# Designing a minibinder for a SnoaL-like protein, swap by swap

The target is a SnoaL-like domain-containing protein from Venturiales.

Target sequence: MAASRYASEYPANLPFEERYRKFIEEFYQVSDTPSAHDQYVARFAPNARLVMASKVAVGAEEILALRRALWEKVNTRSHRPLKVFPFGANSDEVMIYGTVEYGFKDGRNGGLEWAAKGKLGVDETGKVVWRDYQVYMDTAAQNK

Starting binder sequence: SSDASEFNFAQILEMSDEEARERLRELGLSDEQIEEALESLRDLRANEGAPDYPRRARRLGYRIAKQIFVNFFDRFFRRLAGDDEEAAQQ

Predicted complex (target, then binder):
Amino acid sequence: MAASRYASEYPANLPFEERYRKFIEEFYQVSDTPSAHDQYVARFAPNARLVMASKVAVGAEEILALRRALWEKVNTRSHRPLKVFPFGANSDEVMIYGTVEYGFKDGRNGGLEWAAKGKLGVDETGKVVWRDYQVYMDTAAQNK
Amino acid sequence: SSDASEFNFAQILEMSDEEARERLRELGLSDEQIEEALESLRDLRANEGAPDYPRRARRLGYRIAKQIFVNFFDRFFRRLAGDDEEAAQQ
Repeated sequence: MAASRYASEYPANLPFEERYRKFIEEFYQVSDTPSAHDQYVARFAPNARLVMASKVAVGAEEILALRRALWEKVNTRSHRPLKVFPFGANSDEVMIYGTVEYGFKDGRNGGLEWAAKGKLGVDETGKVVWRDYQVYMDTAAQNK
Repeated sequence: SSDASEFNFAQILEMSDEEARERLRELGLSDEQIEEALESLRDLRANEGAPDYPRRARRLGYRIAKQIFVNFFDRFFRRLAGDDEEAAQQ
């Protein structure tokens, strides 16, 4: 059975909601889709906090601005969310380890390892959302 | 949140020009972008009673936020792509 390129490894014998697993997988697929700005923003709660390295975006308007700015210099982004670490059984809090490759508009390529922490929630319509999502990147490890 | 890296348009809108200039510089805007933002802030304030003021305020806030993130990611991606010497001169 072929696994999605966005499928992650999880700890054995640790219960974690299937809807959360699917949400995380779909989040990185949406993240890597250049045209999916509204879909990307919709993955966050209305008052969610998104932190990308040192820059903080709070709420839909700032998250949209960060999302659009991210794509100003890149043509392609290819995340691999390699491992997901829920903080206990049926947790709504996770750490994620992965890699990302960028294809830049000027023809160059680059990639890095990243880690993230995320706080999941379910909104009033039953939809899974990020309530808090923070990415930690090691720019010193980037390859030239 | 209230950390120094966070953009808060409502706070900036209430600042003096000198205070706003310093905050926008801390957030990574160029001198040219800062002066354009200050001109736009003065124009917005002069029209506070207008019916479309909330929409105009929202649009200006979005534009400044985008400038902040574009400048940040421009520097970040230049370093990631190996343009260290150019990035070091900024």

All structures here are predictions, and every binding outcome is computed from them rather than measured.

## 1. Ile68Val and Phe77Tyr

Which way does predicted affinity move with Ile68Val and Phe77Tyr in the binder? Sharply downward. Phe77, on the binder's fourth helix, sits among the target's Leu70, Val74, Tyr102 and Phe104. Tyrosine keeps these neighbors, reaches target Lys73 and hydrogen-bonds to Leu70's backbone, while Val68 gives up a faint touch on target Lys55. A hydroxyl may be awkward in so greasy a pocket, but the contacts do not explain the drop, and either swap could be responsible.

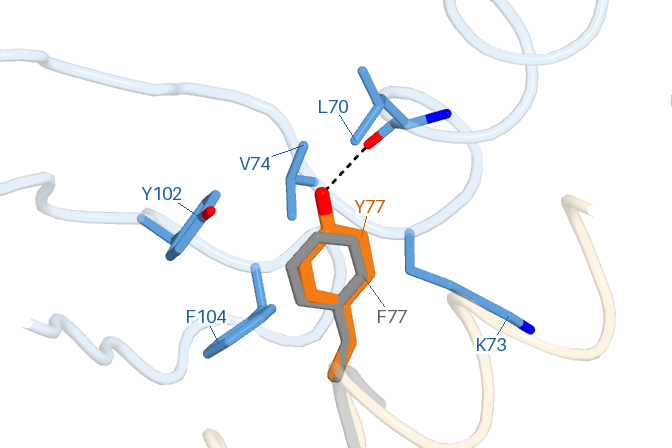
Phe77Tyr beside target Leu70, Val74, Tyr102 and Phe104, with the old side chain gray, the new one orange and target residues blue. Throughout, dashed lines are the polar contacts of just the one model drawn; the discussion ignores those that don't recur across predictions.

## 2. Phe73Val

Is the Phe73Val variant predicted to be a poorer binder than the working design, still the starting sequence? Yes, much poorer. Phe73 spans the target's Met52, Leu66, Ala69 and Leu70, whereas valine reaches only the last two. Contacts shift elsewhere too, and binder Lys66 loses its salt bridge to target Glu72. The small side chain probably leaves a hydrophobic hollow underfilled.

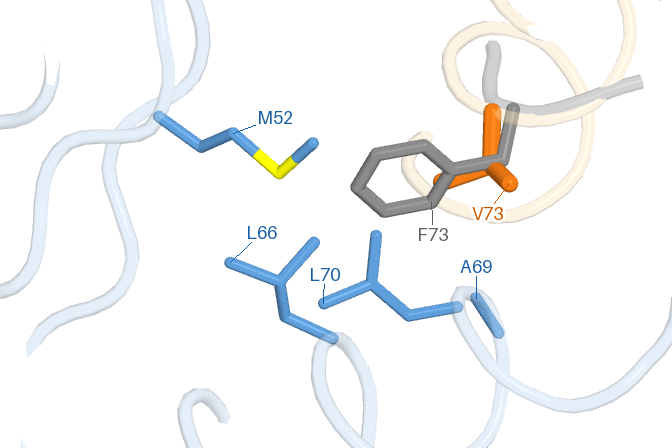
Phe73Val with target Met52, Leu66, Ala69 and Leu70.

## 3. Phe77Glu and Ala81Met

Should we expect Phe77Glu and Ala81Met to leave binding intact, or change it? Change it, greatly for the worse. The variant has no reliable docked position. Glutamate puts a charge where the ring met a largely nonpolar pocket, a likely cost, though methionine also adds bulk where Ala81 lay against target Phe104 and Arg108.

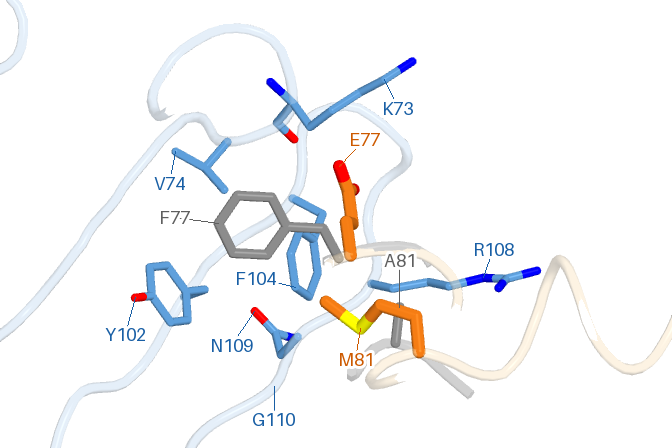
Phe77Glu and Ala81Met overlaid on the earlier pose, near target Val74, Tyr102, Phe104 and Arg108.

## 4. Leu80Thr

In what direction, if any, would Leu80Thr move predicted binding? Steeply downward. Leu80 rests on the target's strands at Tyr102, Phe104, Gly110 and Leu112. With threonine, the binder's placement becomes uncertain, plausibly because a shorter, partly polar side chain cannot cover this hydrophobic surface.

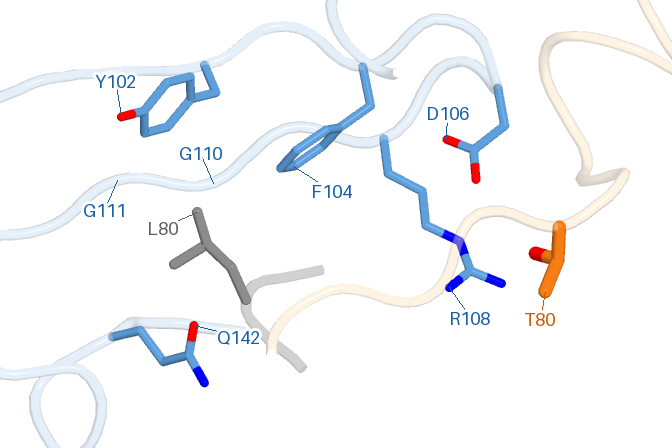
Leu80Thr overlaid on the earlier pose, near target Tyr102, Phe104 and Gly110.

## 5. Phe7Tyr and Phe77Trp

Do Phe7Tyr and Phe77Trp strengthen or weaken the modelled complex? They weaken it, though less severely than the earlier swaps. In the binder's opening loop, Tyr7 settles against target Glu62, which phenylalanine only grazed. Trp77 keeps most of the pocket contacts but trades target Val74 for Lys73. The larger ring may fit less well, although this pairing cannot establish that.

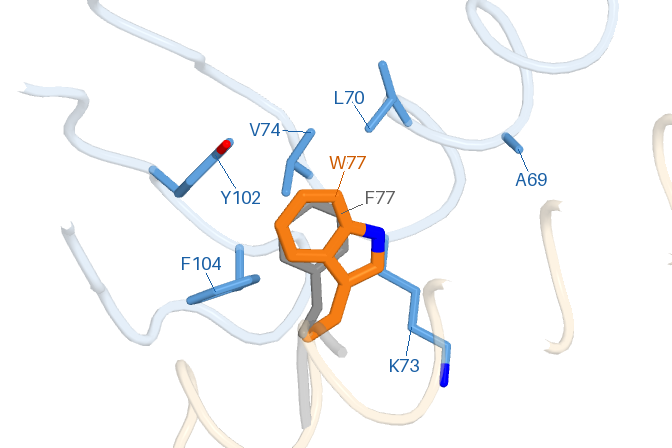
Phe77Trp with target Leu70, Lys73, Val74, Tyr102 and Phe104.

## 6. Arg58Ser

Is any binding benefit predicted from Arg58Ser? None; it is a serious liability. Arg58, early in the fourth helix, lies against target Glu61, and the serine variant cannot be docked with confidence. A long, positive side chain beside that acid may help secure this end of the helix.

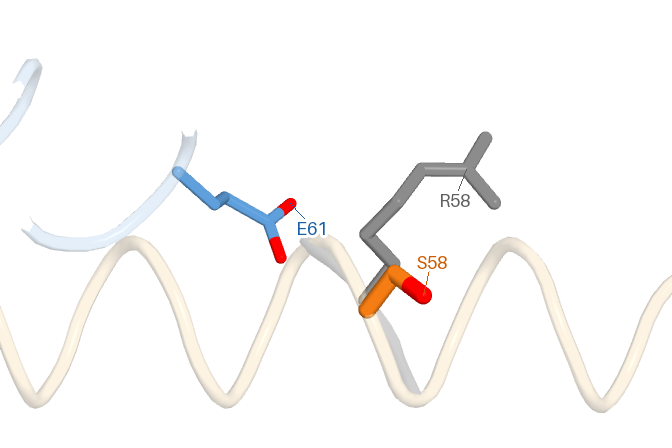
Arg58Ser overlaid on the earlier pose, beside target Glu61.

## 7. Lys66Leu

Which way does computed affinity go with Lys66Leu? Far down. Binder Lys66 forms a salt bridge with Glu72 on the target's helix. Leucine has no charge to offer, which may be why no dependable binding arrangement emerges.

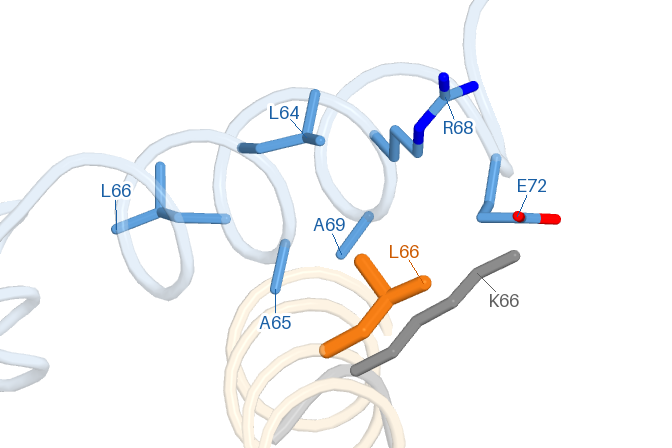
Lys66Leu overlaid on the earlier pose, near target Arg68, Ala69 and Glu72.

## 8. Arg79Tyr and Ala81Arg

Is the variant with Arg79Tyr and Ala81Arg predicted to bind more poorly than the working design? No, it is a better binder, and both swaps carry forward. Like alanine, Arg81 lies against target Phe104 and Arg108. It adds a salt bridge to target Asp106 and a backbone hydrogen bond to Arg108, despite their like charges. Tyr79 only brushes target Gln142 and Asn143, much as arginine brushed Gln142. The new polar contacts make Arg81 a tempting explanation, but neither swap is tested alone.

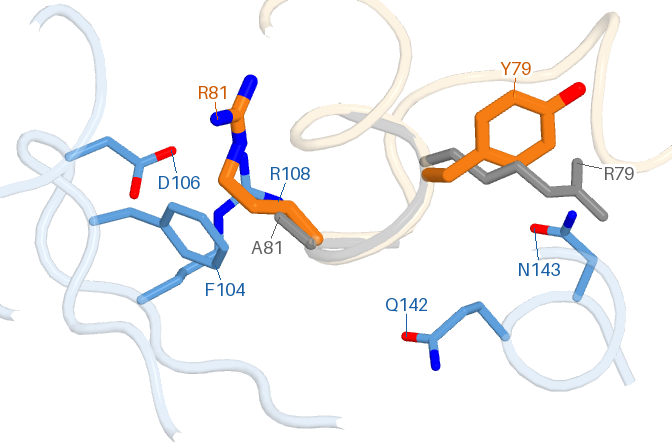
Ala81Arg and Arg79Tyr with target Phe104, Asp106, Arg108, Gln142 and Asn143.

## 9. Phe72Ile

Should we expect binding to stay intact with Phe72Ile, or change? It changes, much for the worse. In the working design, Phe72 lies against the target's Ala53 and Lys55, while the isoleucine variant finds no convincing pose. Hydrophobicity alone seems insufficient; a flat ring may suit the lysine's long side chain better.

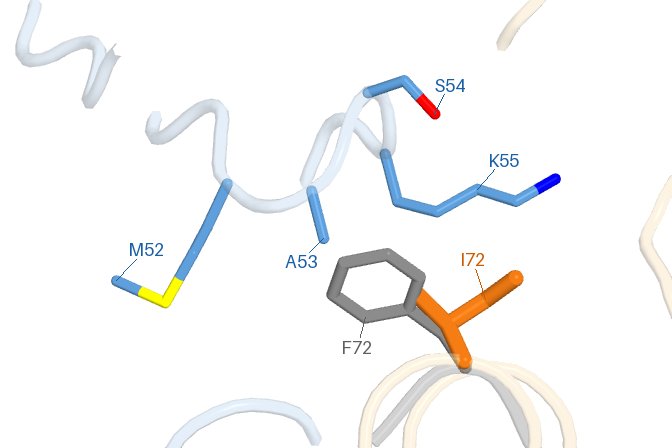
Phe72Ile with target Met52, Ala53, Ser54 and Lys55.

## 10. Phe77Asp and Leu80Gly

Where, if anywhere, would Phe77Asp and Leu80Gly move predicted binding? A long way down, with no trustworthy docking. Both original side chains cover target Tyr102 and Phe104. Aspartate brings a charge to that patch and glycine removes a side chain altogether, so either could be costly.

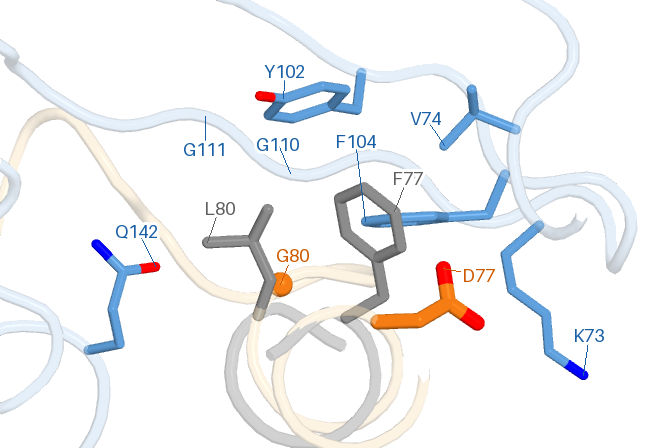
Leu80Gly and Phe77Asp overlaid on the earlier pose, near target Val74, Tyr102, Phe104 and Gly110.

## 11. Asp74Glu and Leu80Tyr

Do Asp74Glu and Leu80Tyr make the predicted complex stronger or weaker? Much weaker, and its geometry becomes doubtful. Binder Asp74 forms a salt bridge with target Lys73; glutamate keeps the charge but changes the reach. Tyrosine may be too bulky for leucine's place beside target Tyr102, Phe104 and Leu112. The two effects cannot be separated here.

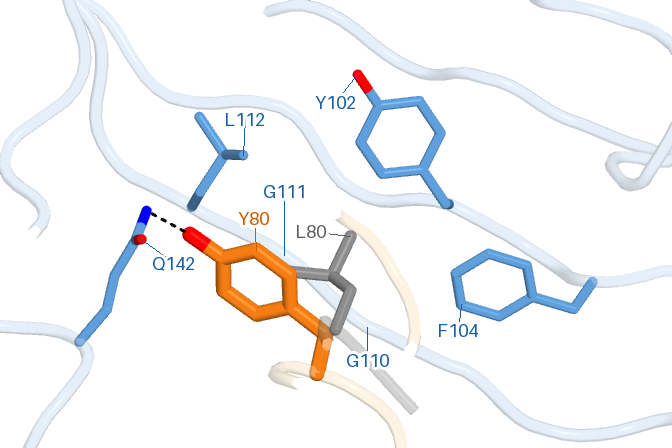
Leu80Tyr with target Tyr102, Phe104, Gly110 and Leu112.

## 12. Glu6Arg and Phe69Val

Does predicted binding gain anything from Glu6Arg and Phe69Val? No, it suffers badly, leaving no well-defined pose. Phe69 bridges a target strand, at Lys55, Val56 and Ala57, and a target helix, at Ala65 and Leu66. Valine is probably too short to span both, though the charge reversal at binder position 6, beside target Val56, could also matter.

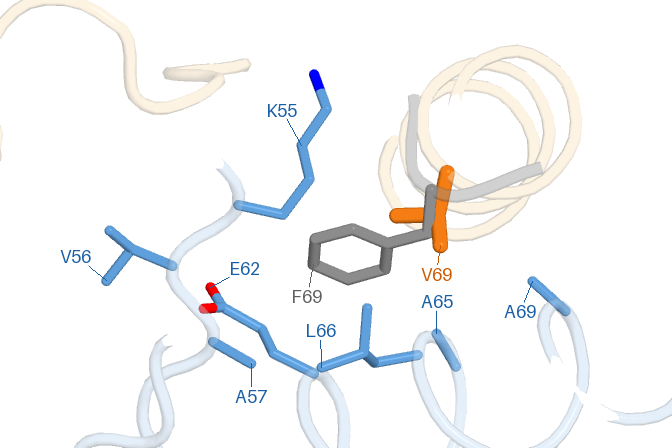
Phe69Val with target Lys55, Val56, Ala57, Ala65 and Leu66.

## 13. Phe76Leu and Arg81Glu

Which direction does modelled affinity take with Phe76Leu and Arg81Glu? Sharply downward. Phe76 touches target Leu112, Met137 and Thr139, but leucine retains only Thr139. Glu81 gains a salt bridge to target Arg108 while facing the like charge of Asp106, and binder Asp83 loses its own bridge to Arg108. Thinner packing and rearranged charges may both contribute.

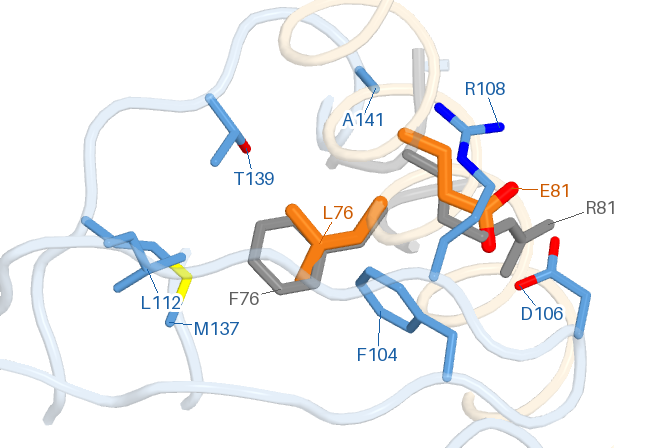
Arg81Glu and Phe76Leu with target Asp106, Arg108, Leu112, Met137 and Thr139.

## 14. Phe7Asn and Phe73His

Would we predict a poorer binder than the working design from Phe7Asn and Phe73His? Yes, far poorer, with its position on the target unresolved. Phe7 only skims target Glu62, so suspicion falls on histidine, a smaller, polar ring in the hollow around target Met52 and Leu66. That fits step 2, although this swap is not isolated.

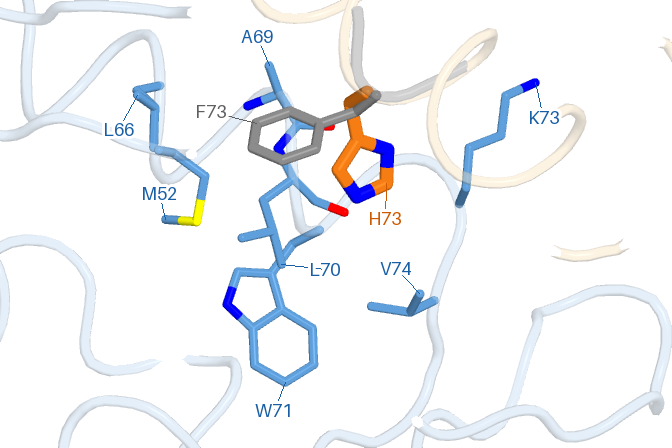
Phe73His overlaid on the earlier pose, near target Met52, Leu66, Ala69 and Leu70.

## 15. Phe72Met

Should Phe72Met be expected to preserve binding or alter it? Alter it, for the worse, though less than isoleucine did. Methionine keeps target Lys55 but loses Ala53. Binder Glu6 also leaves target Val56, and binder Leu27 loses its backbone hydrogen bond to Lys55. A flexible chain seems only a partial substitute for the ring.

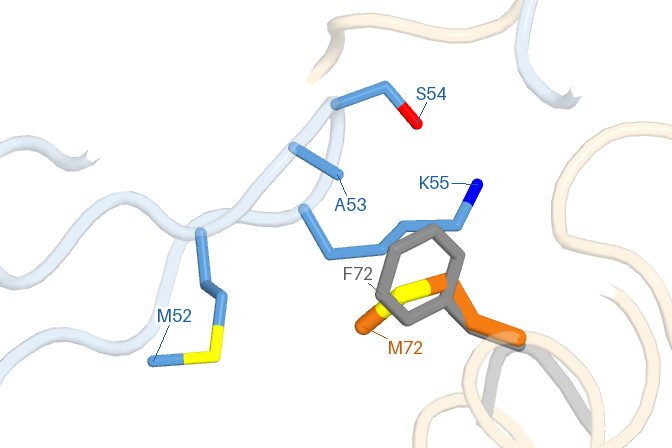
Phe72Met with target Met52, Ala53, Ser54 and Lys55.

## 16. Arg75Tyr

In what direction, if any, does Arg75Tyr shift predicted binding? Upward, and the swap joins the working design. Arg75 placed a positive charge near target Lys55. Tyrosine makes no lasting target contact, so the gain plausibly comes from relieving repulsion. Binder Lys66 also picks up contacts with target Arg68 and Ala69.

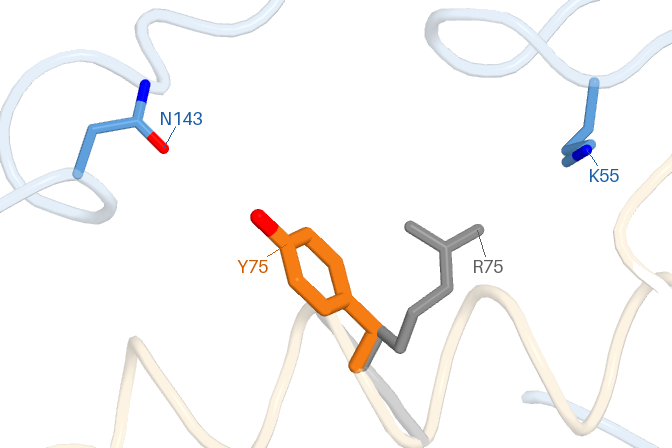
Arg75Tyr with target Lys55 and Asn143.

## 17. Val70Gly

Does Val70Gly strengthen or weaken the computed complex? It strengthens it, and is kept. Binder Val70 rested on target Ala69, while glycine scarcely touches Ala69 and Lys73, and binder Arg81 loses its salt bridge to target Asp106. These contacts do not account for the gain. Removing bulk may let the two helices sit more comfortably together.

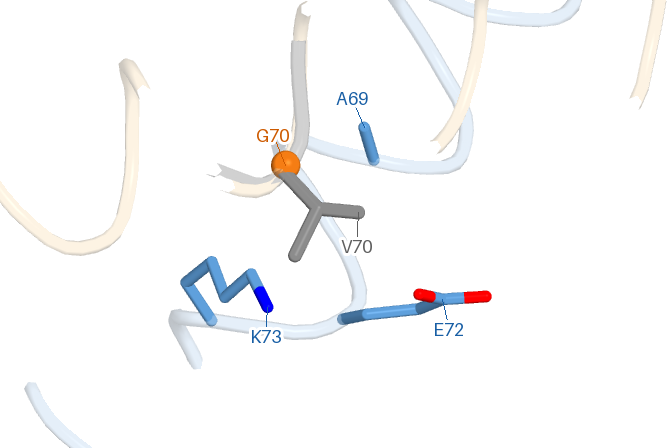
Val70Gly with target Ala69, Glu72 and Lys73.

## 18. Phe76Ala

Is there a predicted binding benefit from Phe76Ala? No, there is a heavy penalty. Phe76 now contacts target Tyr102, Leu112, Met137 and Thr139, and alanine holds on to none of them. This lone swap suggests the patch needs a large hydrophobic side chain, consistent with step 13.

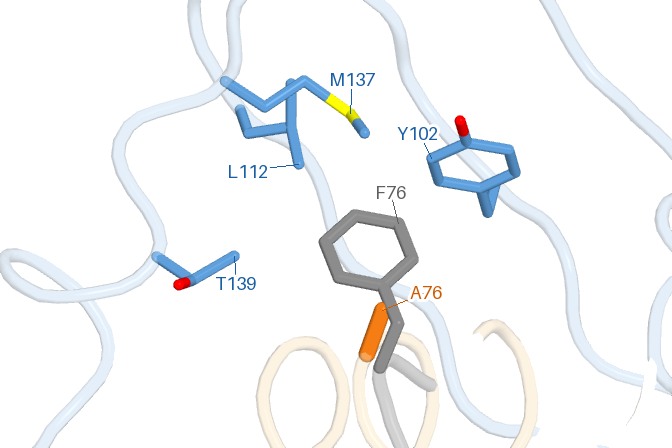
Phe76Ala with target Tyr102, Leu112, Met137 and Thr139.

## 19. Ser5Asn

Which way does predicted affinity move with Ser5Asn? It stays about level, so the working design keeps serine. Ser5, in the binder's opening loop, lightly touches target Ser54 and Val56. Asparagine nestles against Ser54 and hydrogen-bonds to its backbone, but such a bond at the rim may merely replace one with water.

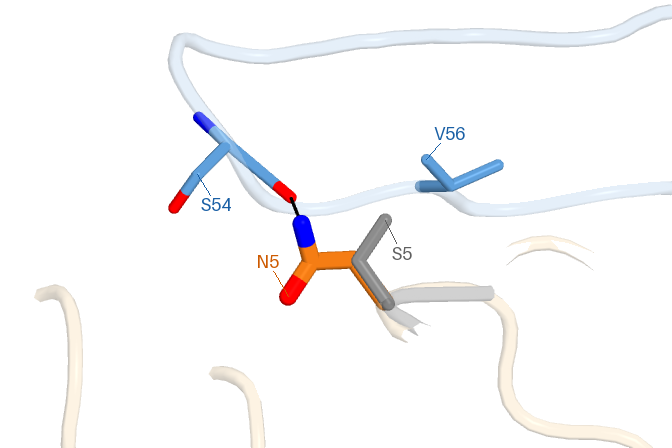
Ser5Asn with target Ser54 and Val56.

## What this target wants from a binder

The best design is the one from step 17, carrying Val70Gly, Arg75Tyr, Arg79Tyr and Ala81Arg. It is predicted to bind far better than the start, with a confidently modelled interface.

Final binder sequence: SSDASEFNFAQILEMSDEEARERLRELGLSDEQIEEALESLRDLRANEGAPDYPRRARRLGYRIAKQIFGNFFDYFFRYLRGDDEEAAQQ

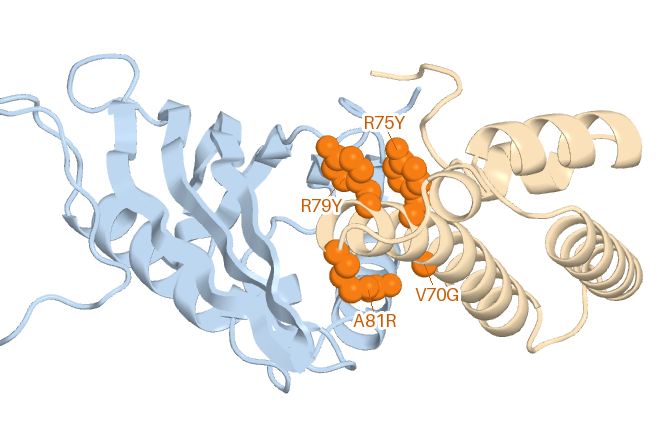
The whole final complex, with the target pale blue, the binder pale orange and side chains that differ from the start as orange spheres.

The predictions favor a large hydrophobic face on the binder's fourth helix. Phe72 lies by target Lys55, Phe73 by Met52 and Leu66, Phe76 by Leu112 and Met137, and Leu80 by Tyr102 and Leu112. Each loses ground when replaced alone. Binder Phe69 and Phe77 complete the face, though they were changed only alongside other swaps.

Around that face, the predictions favor complementary charges: binder Arg58 with target Glu61 and binder Lys66 with target Glu72. Binder Asp74 and Asp83 also pair with target Lys73 and Arg108, with less direct evidence of their worth. Glycine is preferred to valine at binder position 70 and neutral tyrosine to arginine at 75, while Tyr79 and Arg81 are supported as a pair.

The predictions argue against shrinking the hydrophobic anchors, making them polar, or placing positive charge beside target Lys55. Enlarging an anchor brought no gain in the combinations tried, and neither did an added hydrogen bond at the rim.